The binder covers a patch of the REDY-like protein HapK, from Pseudomonadota, made of a helix, the long loop after it and a neighbouring strand. The binder itself is a 90-residue helical miniprotein. All structures and binding outcomes here come from computation, not experiment.

Target sequence: MPKFLLIAINGPTDGEGDEAAYNEWYDQVHAVDLMSVEGARSVRRFKVEAQNRIDKPYVNVTEIEGESAEAVMKELAEKASTFSDKIDRSSSVFILGREITKSV

Starting binder: NENEERNLQVMMEMFQAYLEVVSAANRVMKDPGNEKALEKFESVVEKLVEYAEKVEESGSSNFVPAFFMPLAEKVEELVEKAVEKYEAQQ

A model of the two together, with the target as the first chain:
Amino acid sequence: MPKFLLIAINGPTDGEGDEAAYNEWYDQVHAVDLMSVEGARSVRRFKVEAQNRIDKPYVNVTEIEGESAEAVMKELAEKASTFSDKIDRSSSVFILGREITKSV
Amino acid sequence: NENEERNLQVMMEMFQAYLEVVSAANRVMKDPGNEKALEKFESVVEKLVEYAEKVEESGSSNFVPAFFMPLAEKVEELVEKAVEKYEAQQ
């Protein structure tokens, strides 16, 4: 089964307390919703310590198995109504990459 | 192939546009009197409409409409909720 990474680079909206609310929601709700996507295998979150082009504070890496990129996107779309509540989407980045390195 | 790559790019753009609408609608509903939030909401809805027009112009087949229709239905719901909440502030 092909394996993909969904990489999301974003951050909270710009209100007082919004960062804490974003992280709590992300960890308690969004990560769980992402793991409910068909084929999802892991969700890992990172705080950005250094960057040179994408000025956003958090990275999420979601490992998803699926038959194709289109199949993965369809599964994500079916869950999309649950994804976005606390994220400032105006300059968010997401990437869907297919694994091309053979596993050992 | 080129058709598969083009369909995927359209799906990614529609997905991103949908998420922007959801986020902006939620912000309007939390603070209905915020003119900046309303302007952002209108902007992202216009962007989504532009992508829908591109889908029609591309002549994309049954696959893209099937992906798009659930998102469009949800966007209509969010627009109605956001407008209703804003008008309640009038």
């Amino acid at each position: 089964m092909p394996k993909f990474l969904l990489i999301a680079i974003n951050g909270p909206t710009d209100g007082e307390g919004d960062e804490a609310a974003y992280n709590e929601w992300y960890d308690q709700v969004h990560a769980v919703d992402l793991m409910s996507v068909e084929g999802a295998r892991s969700v890992r979150r990172f705080k950005v310590e250094a960057q040179n082009r994408i000025d956003k504070p958090y990275v999420n890496v979601t490992e998803i198995e699926g038959e194709s990129a289109e199949a993965v996107m369809k599964e994500l779309a079916e869950k999309a109504s649950t994804f976005s509540d606390k994220i400032d989407r105006s300059s968010s980045v997401f990437i869907l990459g297919r694994e091309i390195t053979k596993s050992v | 192939n080129e058709n598969e790559e083009r369909n995927l790019q359209v799906m990614m753009e529609m997905f991103q546009a949908y998420l922007e609408v959801v986020s902006a609608a939620n912000r309007v509903m939390k603070d209905p009197g915020n003119e900046k939030a309303l302007e952002k909401f209108e902007s992202v809805v216009e962007k989504l409409v532009e992508y829908a027009e591109k889908v029609e112009e591309s002549g994309s087949s049954n696959f893209v409409p099937a992906f798009f229709m659930p998102l469009a239905e949800k966007v209509e719901e969010l627009v109605e909720k956001a407008v209703e909440k804003y008008e309640a502030q009038q």

The binder's first helix runs from target A69 and E70, past M73, A77 and F94, to the target loop around D85 and R89. Its third helix also meets the target helix. Every replacement is in the binder, and each mutant is compared with the parent sequence, the best design so far. Only a mutant that improves on it passes its replacements on.

Problem: Do E4Q and L19I damage the interface?

Solution: No, predicted binding holds, and the parent sequence stays. Binder position 4 only grazes target E70 either way. Isoleucine gives up the packing of L19 against target S84 and R89, so those contacts seem dispensable here.

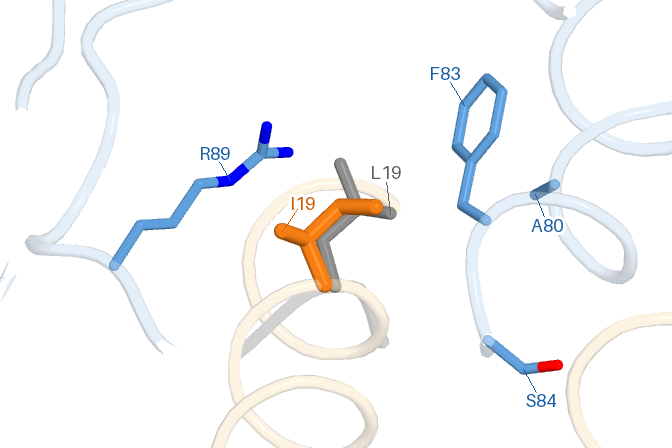
L19I near target S84 and R89, with the old side chain gray, the new one orange and target residues blue. Each close-up shows one of several predicted models, with close polar atoms joined by dashes; the discussion ignores those that don't recur across predictions.

Problem: Does L78K disrupt the binder's association with the target?

Solution: No, association is predicted to improve, and L78K is kept. Neither side chain at this third-helix position makes steady target contact. Elsewhere, binder N26 gains a hydrogen bond to the target F83 backbone and Q16 loses one to the target R89 backbone. The benefit appears indirect, with no clear explanation in the contacts.

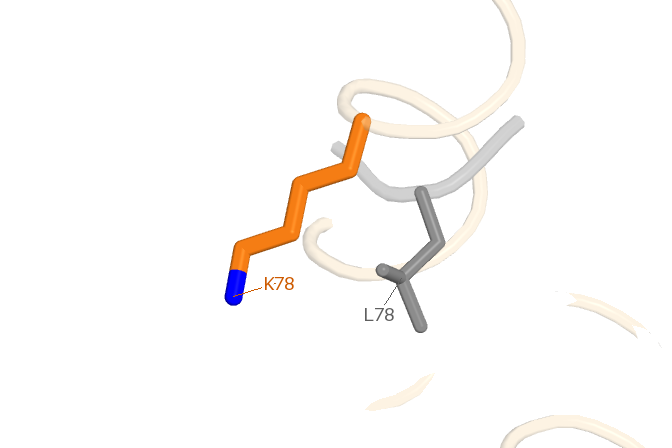
L78K, with the old binder laid onto the new pose and no target residue close enough to draw.

Problem: Can I order F15H with S23Q without worrying about losing binding?

Solution: No, predicted binding drops sharply. Binder F15 rests on target M73, L76 and A77, while S23 only skims the target loop. The mutant cannot be placed reliably. Polar histidine plausibly suits that greasy surface poorly, though the longer glutamine may contribute.

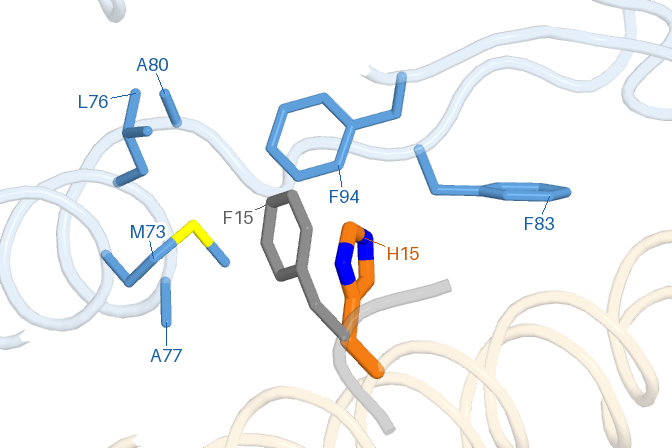
F15H among target M73, L76, A77 and F94.

Problem: What's the binding verdict on F15T with F67P?

Solution: Unfavorable: weaker predicted binding. The binder loses two rings, F15 on the target helix and F67 against target K74 and A77, and its position becomes uncertain. Threonine may be too short to reach, and proline may distort the third helix.

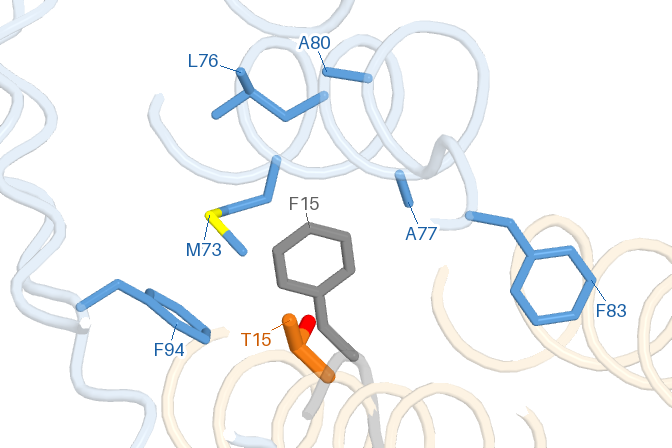
F15T facing target M73, L76 and A77.

Problem: Can you tell me whether L19T and F67L damage the interface?

Solution: Yes, modelled binding suffers. Binder L19 touches target A80, F83, R89 and F94, whereas threonine reaches only R89. Leucine at 67 still meets target K74 and A77. Lost nonpolar packing at 19 is the likelier cause, although neither replacement is tested alone.

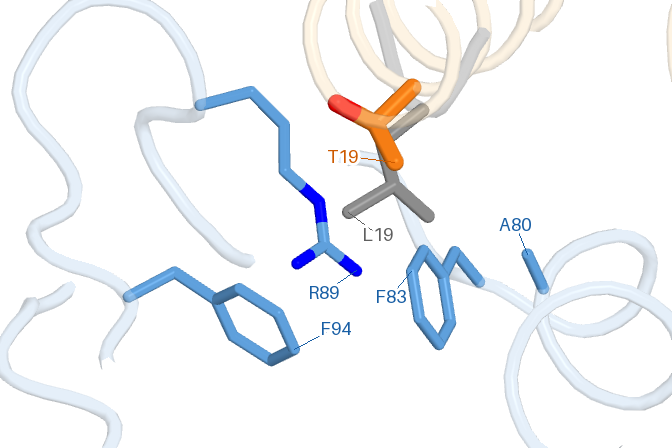
L19T beside target A80, F83, R89 and F94.

Problem: Do Q16E and L19K disrupt association?

Solution: Yes, severely, according to the prediction, and no dependable arrangement emerges. Binder Q16 only brushes target R89 and F94, but L19 sits against both. Lysine would bring a positive charge next to that arginine and into aromatic surroundings, a likely penalty to which Q16E may add.

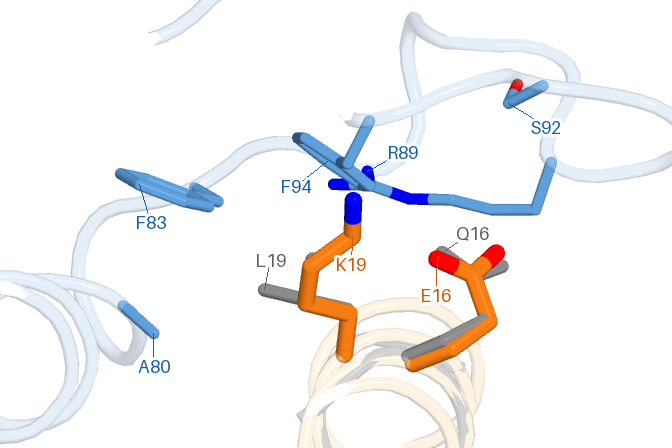
L19K and Q16E laid onto the earlier pose, near target F83, R89 and F94.

Problem: Can I order M11Q without risking binding?

Solution: No, binding is expected to drop. In the first helix, binder M11 lies against target E70 and M73; with glutamine, the binder's placement is doubtful. The two side chains are similar in length, so this single replacement suggests that the site needs methionine's nonpolar character.

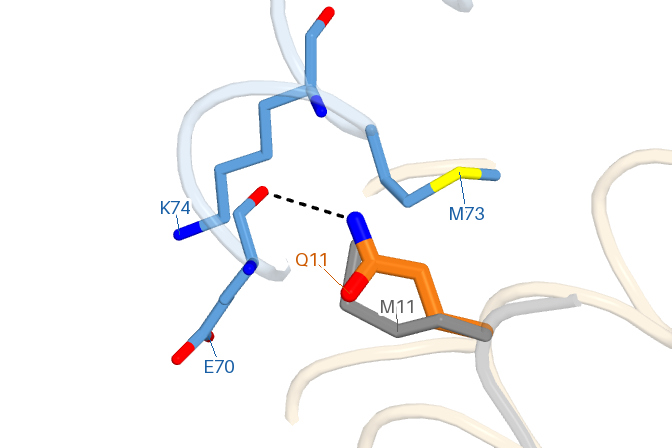
M11Q beside target E70, M73 and K74.

Problem: What's the verdict on N7R, N26D and K85E?

Solution: Indifferent: no real change in predicted binding, so none is kept. The new arginine barely reaches target E70, and binder position 85 has no steady target contact. Aspartate at 26 loses the hydrogen bond to the target F83 backbone, as expected without asparagine's donor group. Small effects may cancel.

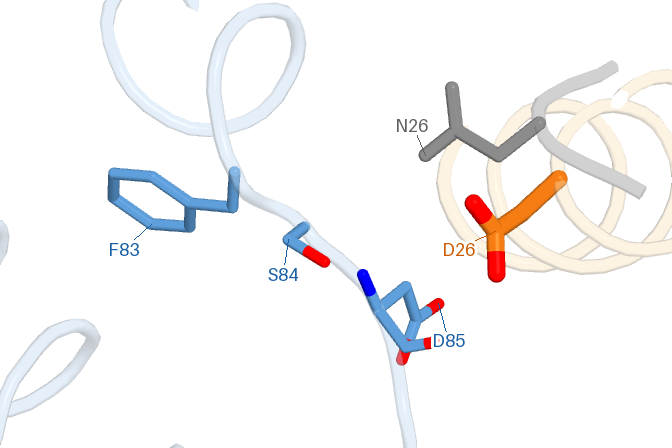
N26D next to target F83, S84 and D85.

Problem: Do F63Q and F68D damage the interface?

Solution: Yes, computed binding suffers greatly, with no trustworthy pose. In the parent sequence, loop residue F63 leans on target E70 and third-helix F68 on target A77. Both become polar, and burying aspartate against an alanine may be especially costly. The binder's own fold could also be affected.

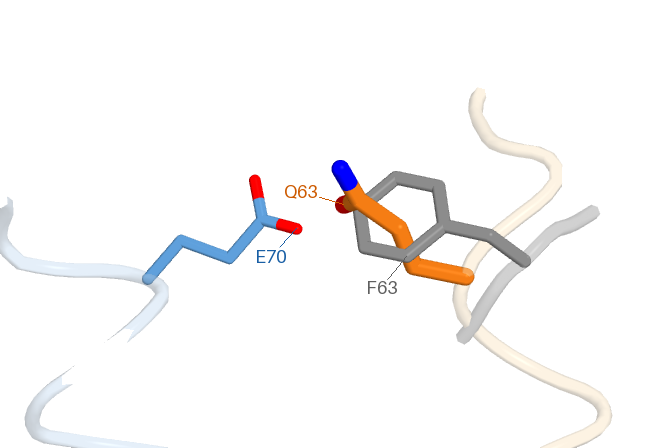
F63Q laid onto the earlier pose, near target E70.

Problem: Do N7R, F63H and Q89S disrupt association?

Solution: No, predicted association is promoted, and all three join the parent sequence. Binder N7 has no steady partner, but R7 forms a salt bridge with target E70, which binder position 63 no longer touches. Binder position 89 stays off the interface. Charge pairing is a plausible cause, but the earlier N7R mutant shows neither bridge nor gain, so context seems to matter.

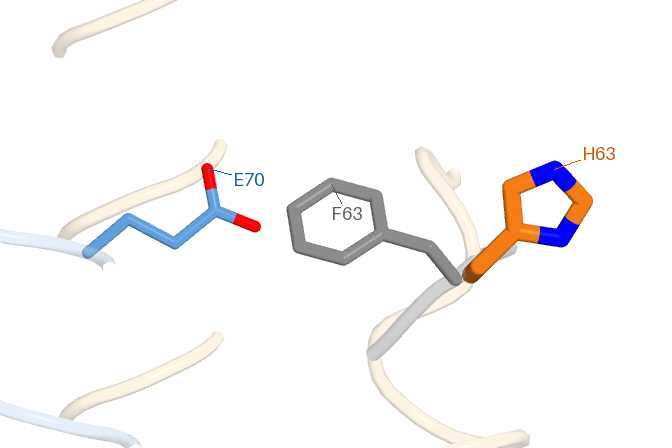
F63H shown with target E70.

Problem: Can I order L8F, E20N and F67Y and expect to keep binding?

Solution: No, predicted binding falls steeply. Binder L8 lies on target A69 and E70, F67 on target K74 and A77, and E20 hardly meets target R89. Added bulk at 8 or the hydroxyl at 67 may spoil the fit, but the mutant's pose is too uncertain to tell.

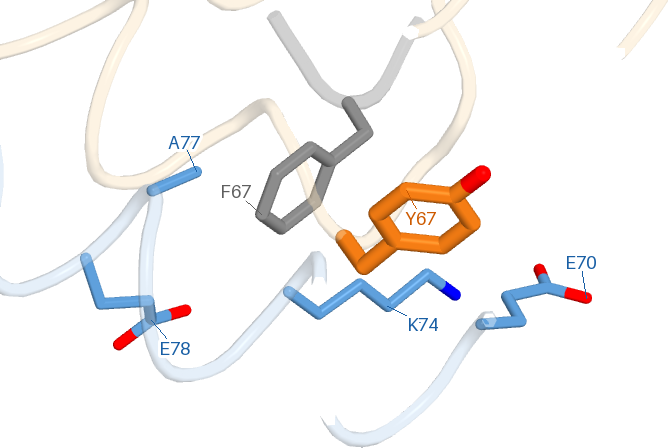
F67Y laid onto the earlier pose, near target E70, K74, A77 and E78.

Problem: What's the binding verdict on L8F with F68L?

Solution: Unfavorable: modelled binding weakens. Phenylalanine at 8 keeps target A69 but loses E70, and the smaller leucine at 68 lets go of target A77. Far along the first helix, binder R27 loses its hydrogen bond to the target D85 backbone, suggesting that the binder shifts.

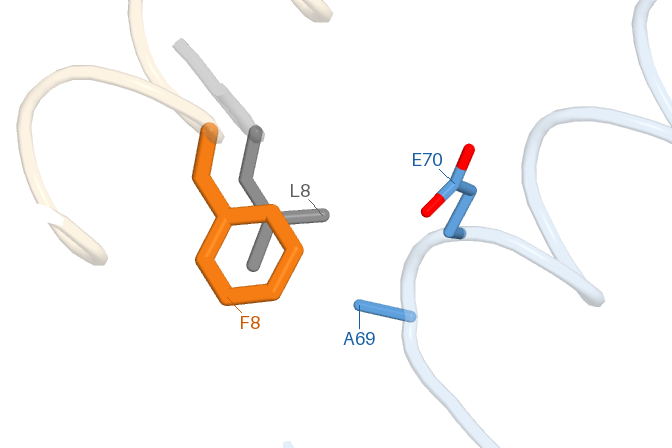
L8F beside target A69 and E70.

Problem: Can you tell me whether Q16Y, S23V and R27F damage the interface?

Solution: Yes, binding is predicted to suffer. Tyrosine at 16 keeps contact with target F94, and valine at 23 packs more closely on the target loop than serine. Phenylalanine at 27, however, forfeits arginine's salt bridge and hydrogen bond with target D85. Extra packing apparently fails to make up for those polar links.

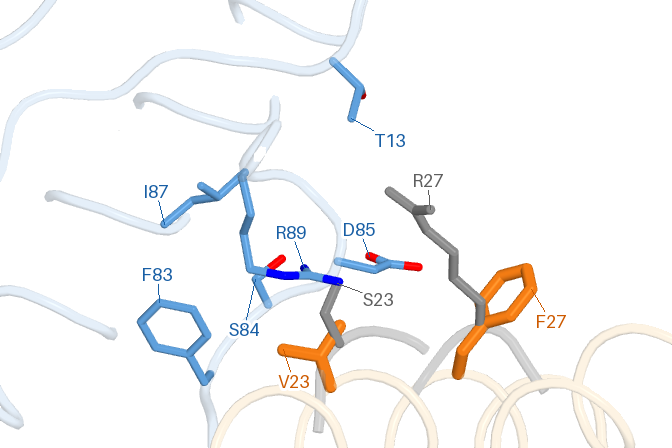
S23V and R27F near target F83, D85, I87 and R89.

Problem: Do Y18L and E20M disrupt association?

Solution: No, modelled association strengthens, and both are kept. Binder position 18 moves from target A80 to A77, and methionine at 20 lies along target R89 and S90, where glutamate only grazes R89. Binder S23 also gains a hydrogen bond to target D85, as R27 loses its own. These nonpolar side chains may simply fit better, though their shares cannot be separated.

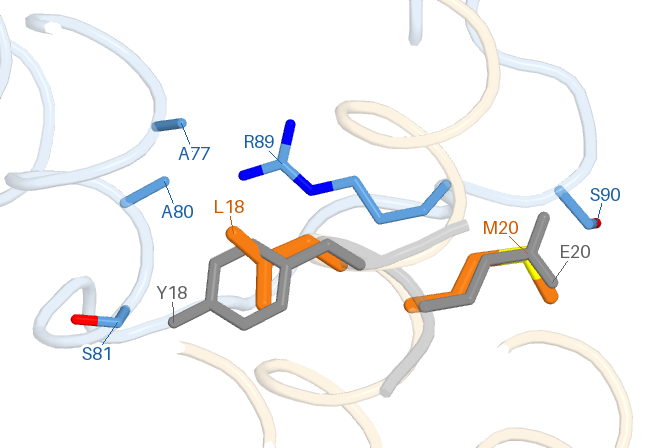
Y18L and E20M with target A77, A80, R89 and S90.

Problem: Can I order Q16L, M20Y and S23V without losing binding?

Solution: No, a large drop is predicted. Leucine at 16 still touches target F94 but loses glutamine's hydrogen bond to the target R89 backbone. Valine at 23 trades the bond to target D85 for packing on I87 and D88, and tyrosine at 20 loses methionine's hold on target R89 and S90. The loop seems to need hydrogen-bonding partners.

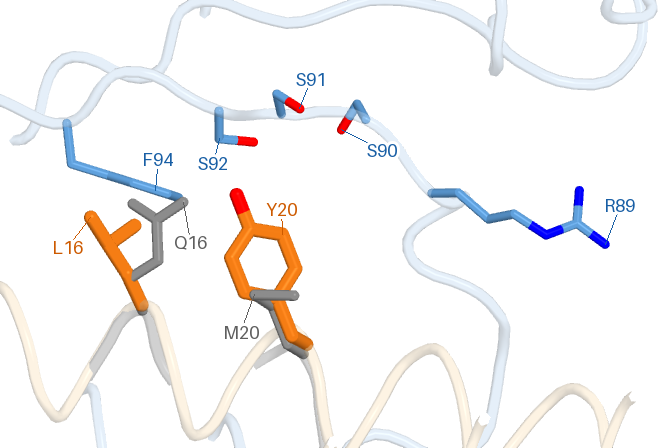
Q16L and M20Y near target R89, S90, S91, S92 and F94.

Problem: What's the verdict on L18F, F67Y and V75L?

Solution: Unfavorable: much weaker predicted binding. Binder position 18 shifts from target A77 to A80, and 75 loses target S81. Tyrosine at 67 gains a hydrogen bond to target E70 but leaves A77 and E78. One new bond seemingly cannot offset the packing lost along the target helix.

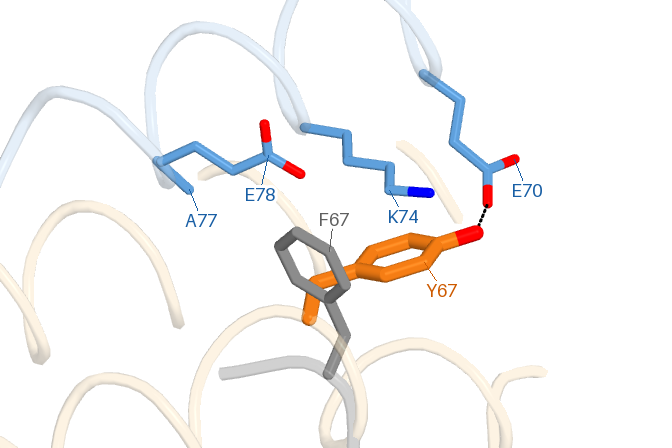
F67Y beside target E70, K74, A77 and E78.

Problem: Do R27M and F67M damage the interface?

Solution: Yes, computed binding declines. Binder position 27 loses its faint contact with target T13 and I87. Methionine at 67 touches only target K74, where phenylalanine also covers A77 and E78. A broad ring probably spans this helix face better than a thin chain.

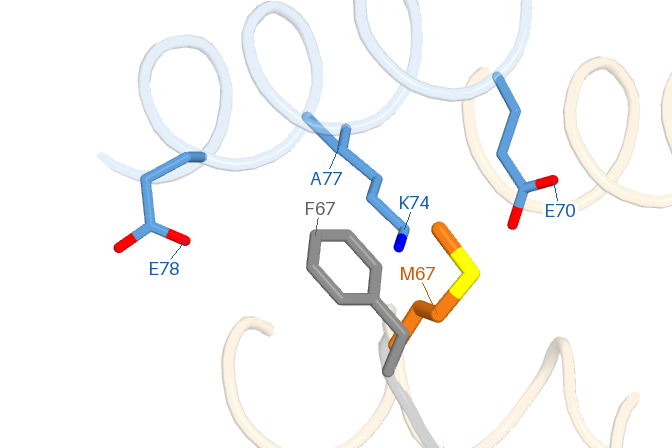
F67M facing target K74, A77 and E78.

Problem: Do L18F and R27P disrupt association?

Solution: Yes, predicted association weakens. Phenylalanine at 18 again leaves target A77, this time for A80 and S81. Proline at 27 makes no steady contact and may bend the first helix, which would explain why binder S23 and N26 lose their hydrogen bonds to target D85 and F83.

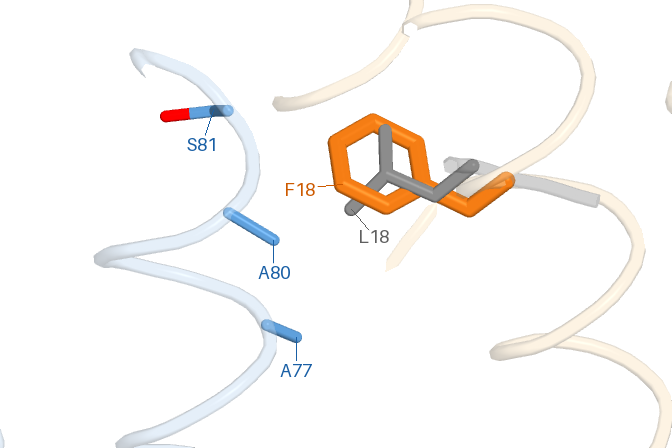
L18F near target A77, A80 and S81.

Problem: Can I order F15Y with K40N without worrying about binding?

Solution: Yes, binding is expected to improve, and both are kept. Tyrosine retains phenylalanine's contacts with target M73, L76, A77 and F94 and adds A80. Binder position 40, in the second helix, has no steady target contact before or after. Extending the ring while preserving its packing is the likelier cause, though this is not isolated.

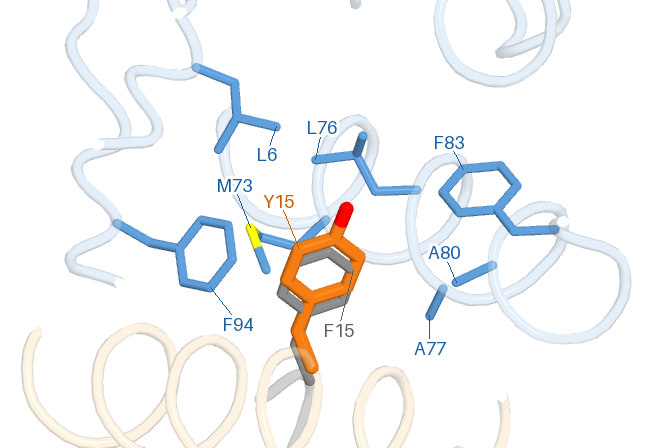
F15Y among target M73, L76, A77, A80 and F94.

That mutant is the best design overall, with predicted binding far better than at the start. It carries N7R, F15Y, Y18L, E20M, K40N, F63H, L78K and Q89S.

Final binder: NENEERRLQVMMEMYQALLMVVSAANRVMKDPGNEKALENFESVVEKLVEYAEKVEESGSSNHVPAFFMPLAEKVEEKVEKAVEKYEASQ

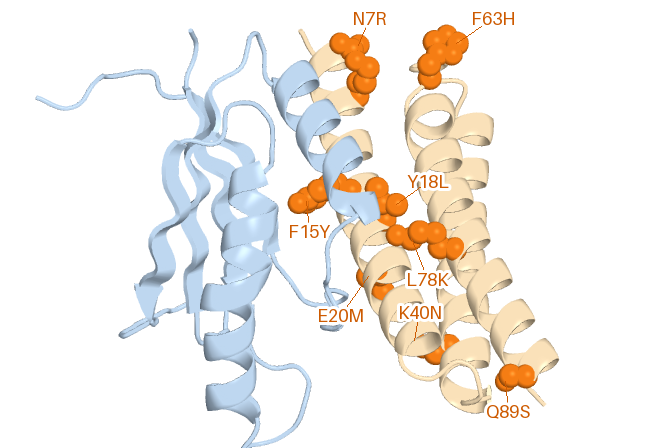
The final complex, with the target pale blue, the binder pale orange and side chains that differ from the start as orange spheres.

Against this target, the predictions favor a helix with a nonpolar centre and polar contacts toward both ends. The centre takes methionine at binder positions 11 and 12 against target M73, tyrosine or phenylalanine at 15 between the target helix and F94, and leucine at 19, where isoleucine is also tolerated. Leucine at 18 and methionine at 20 feature in better designs than aromatic residues there do. From the third helix, binder F67 and F68 cover target K74, A77 and E78.

The favored polar partners are arginine at 7 for target E70, and glutamine at 16, serine at 23 and, less critically, asparagine at 26 for hydrogen bonds to the target loop, mostly its backbone. The predictions discourage glutamine at 11, small polar or charged side chains at 15 and 19, replacing F67 or F68, proline in the contacting helices, and trading the loop's hydrogen bonds for nonpolar bulk. Most of these preferences come from combined replacements, so they are firmer as a pattern than at any single position.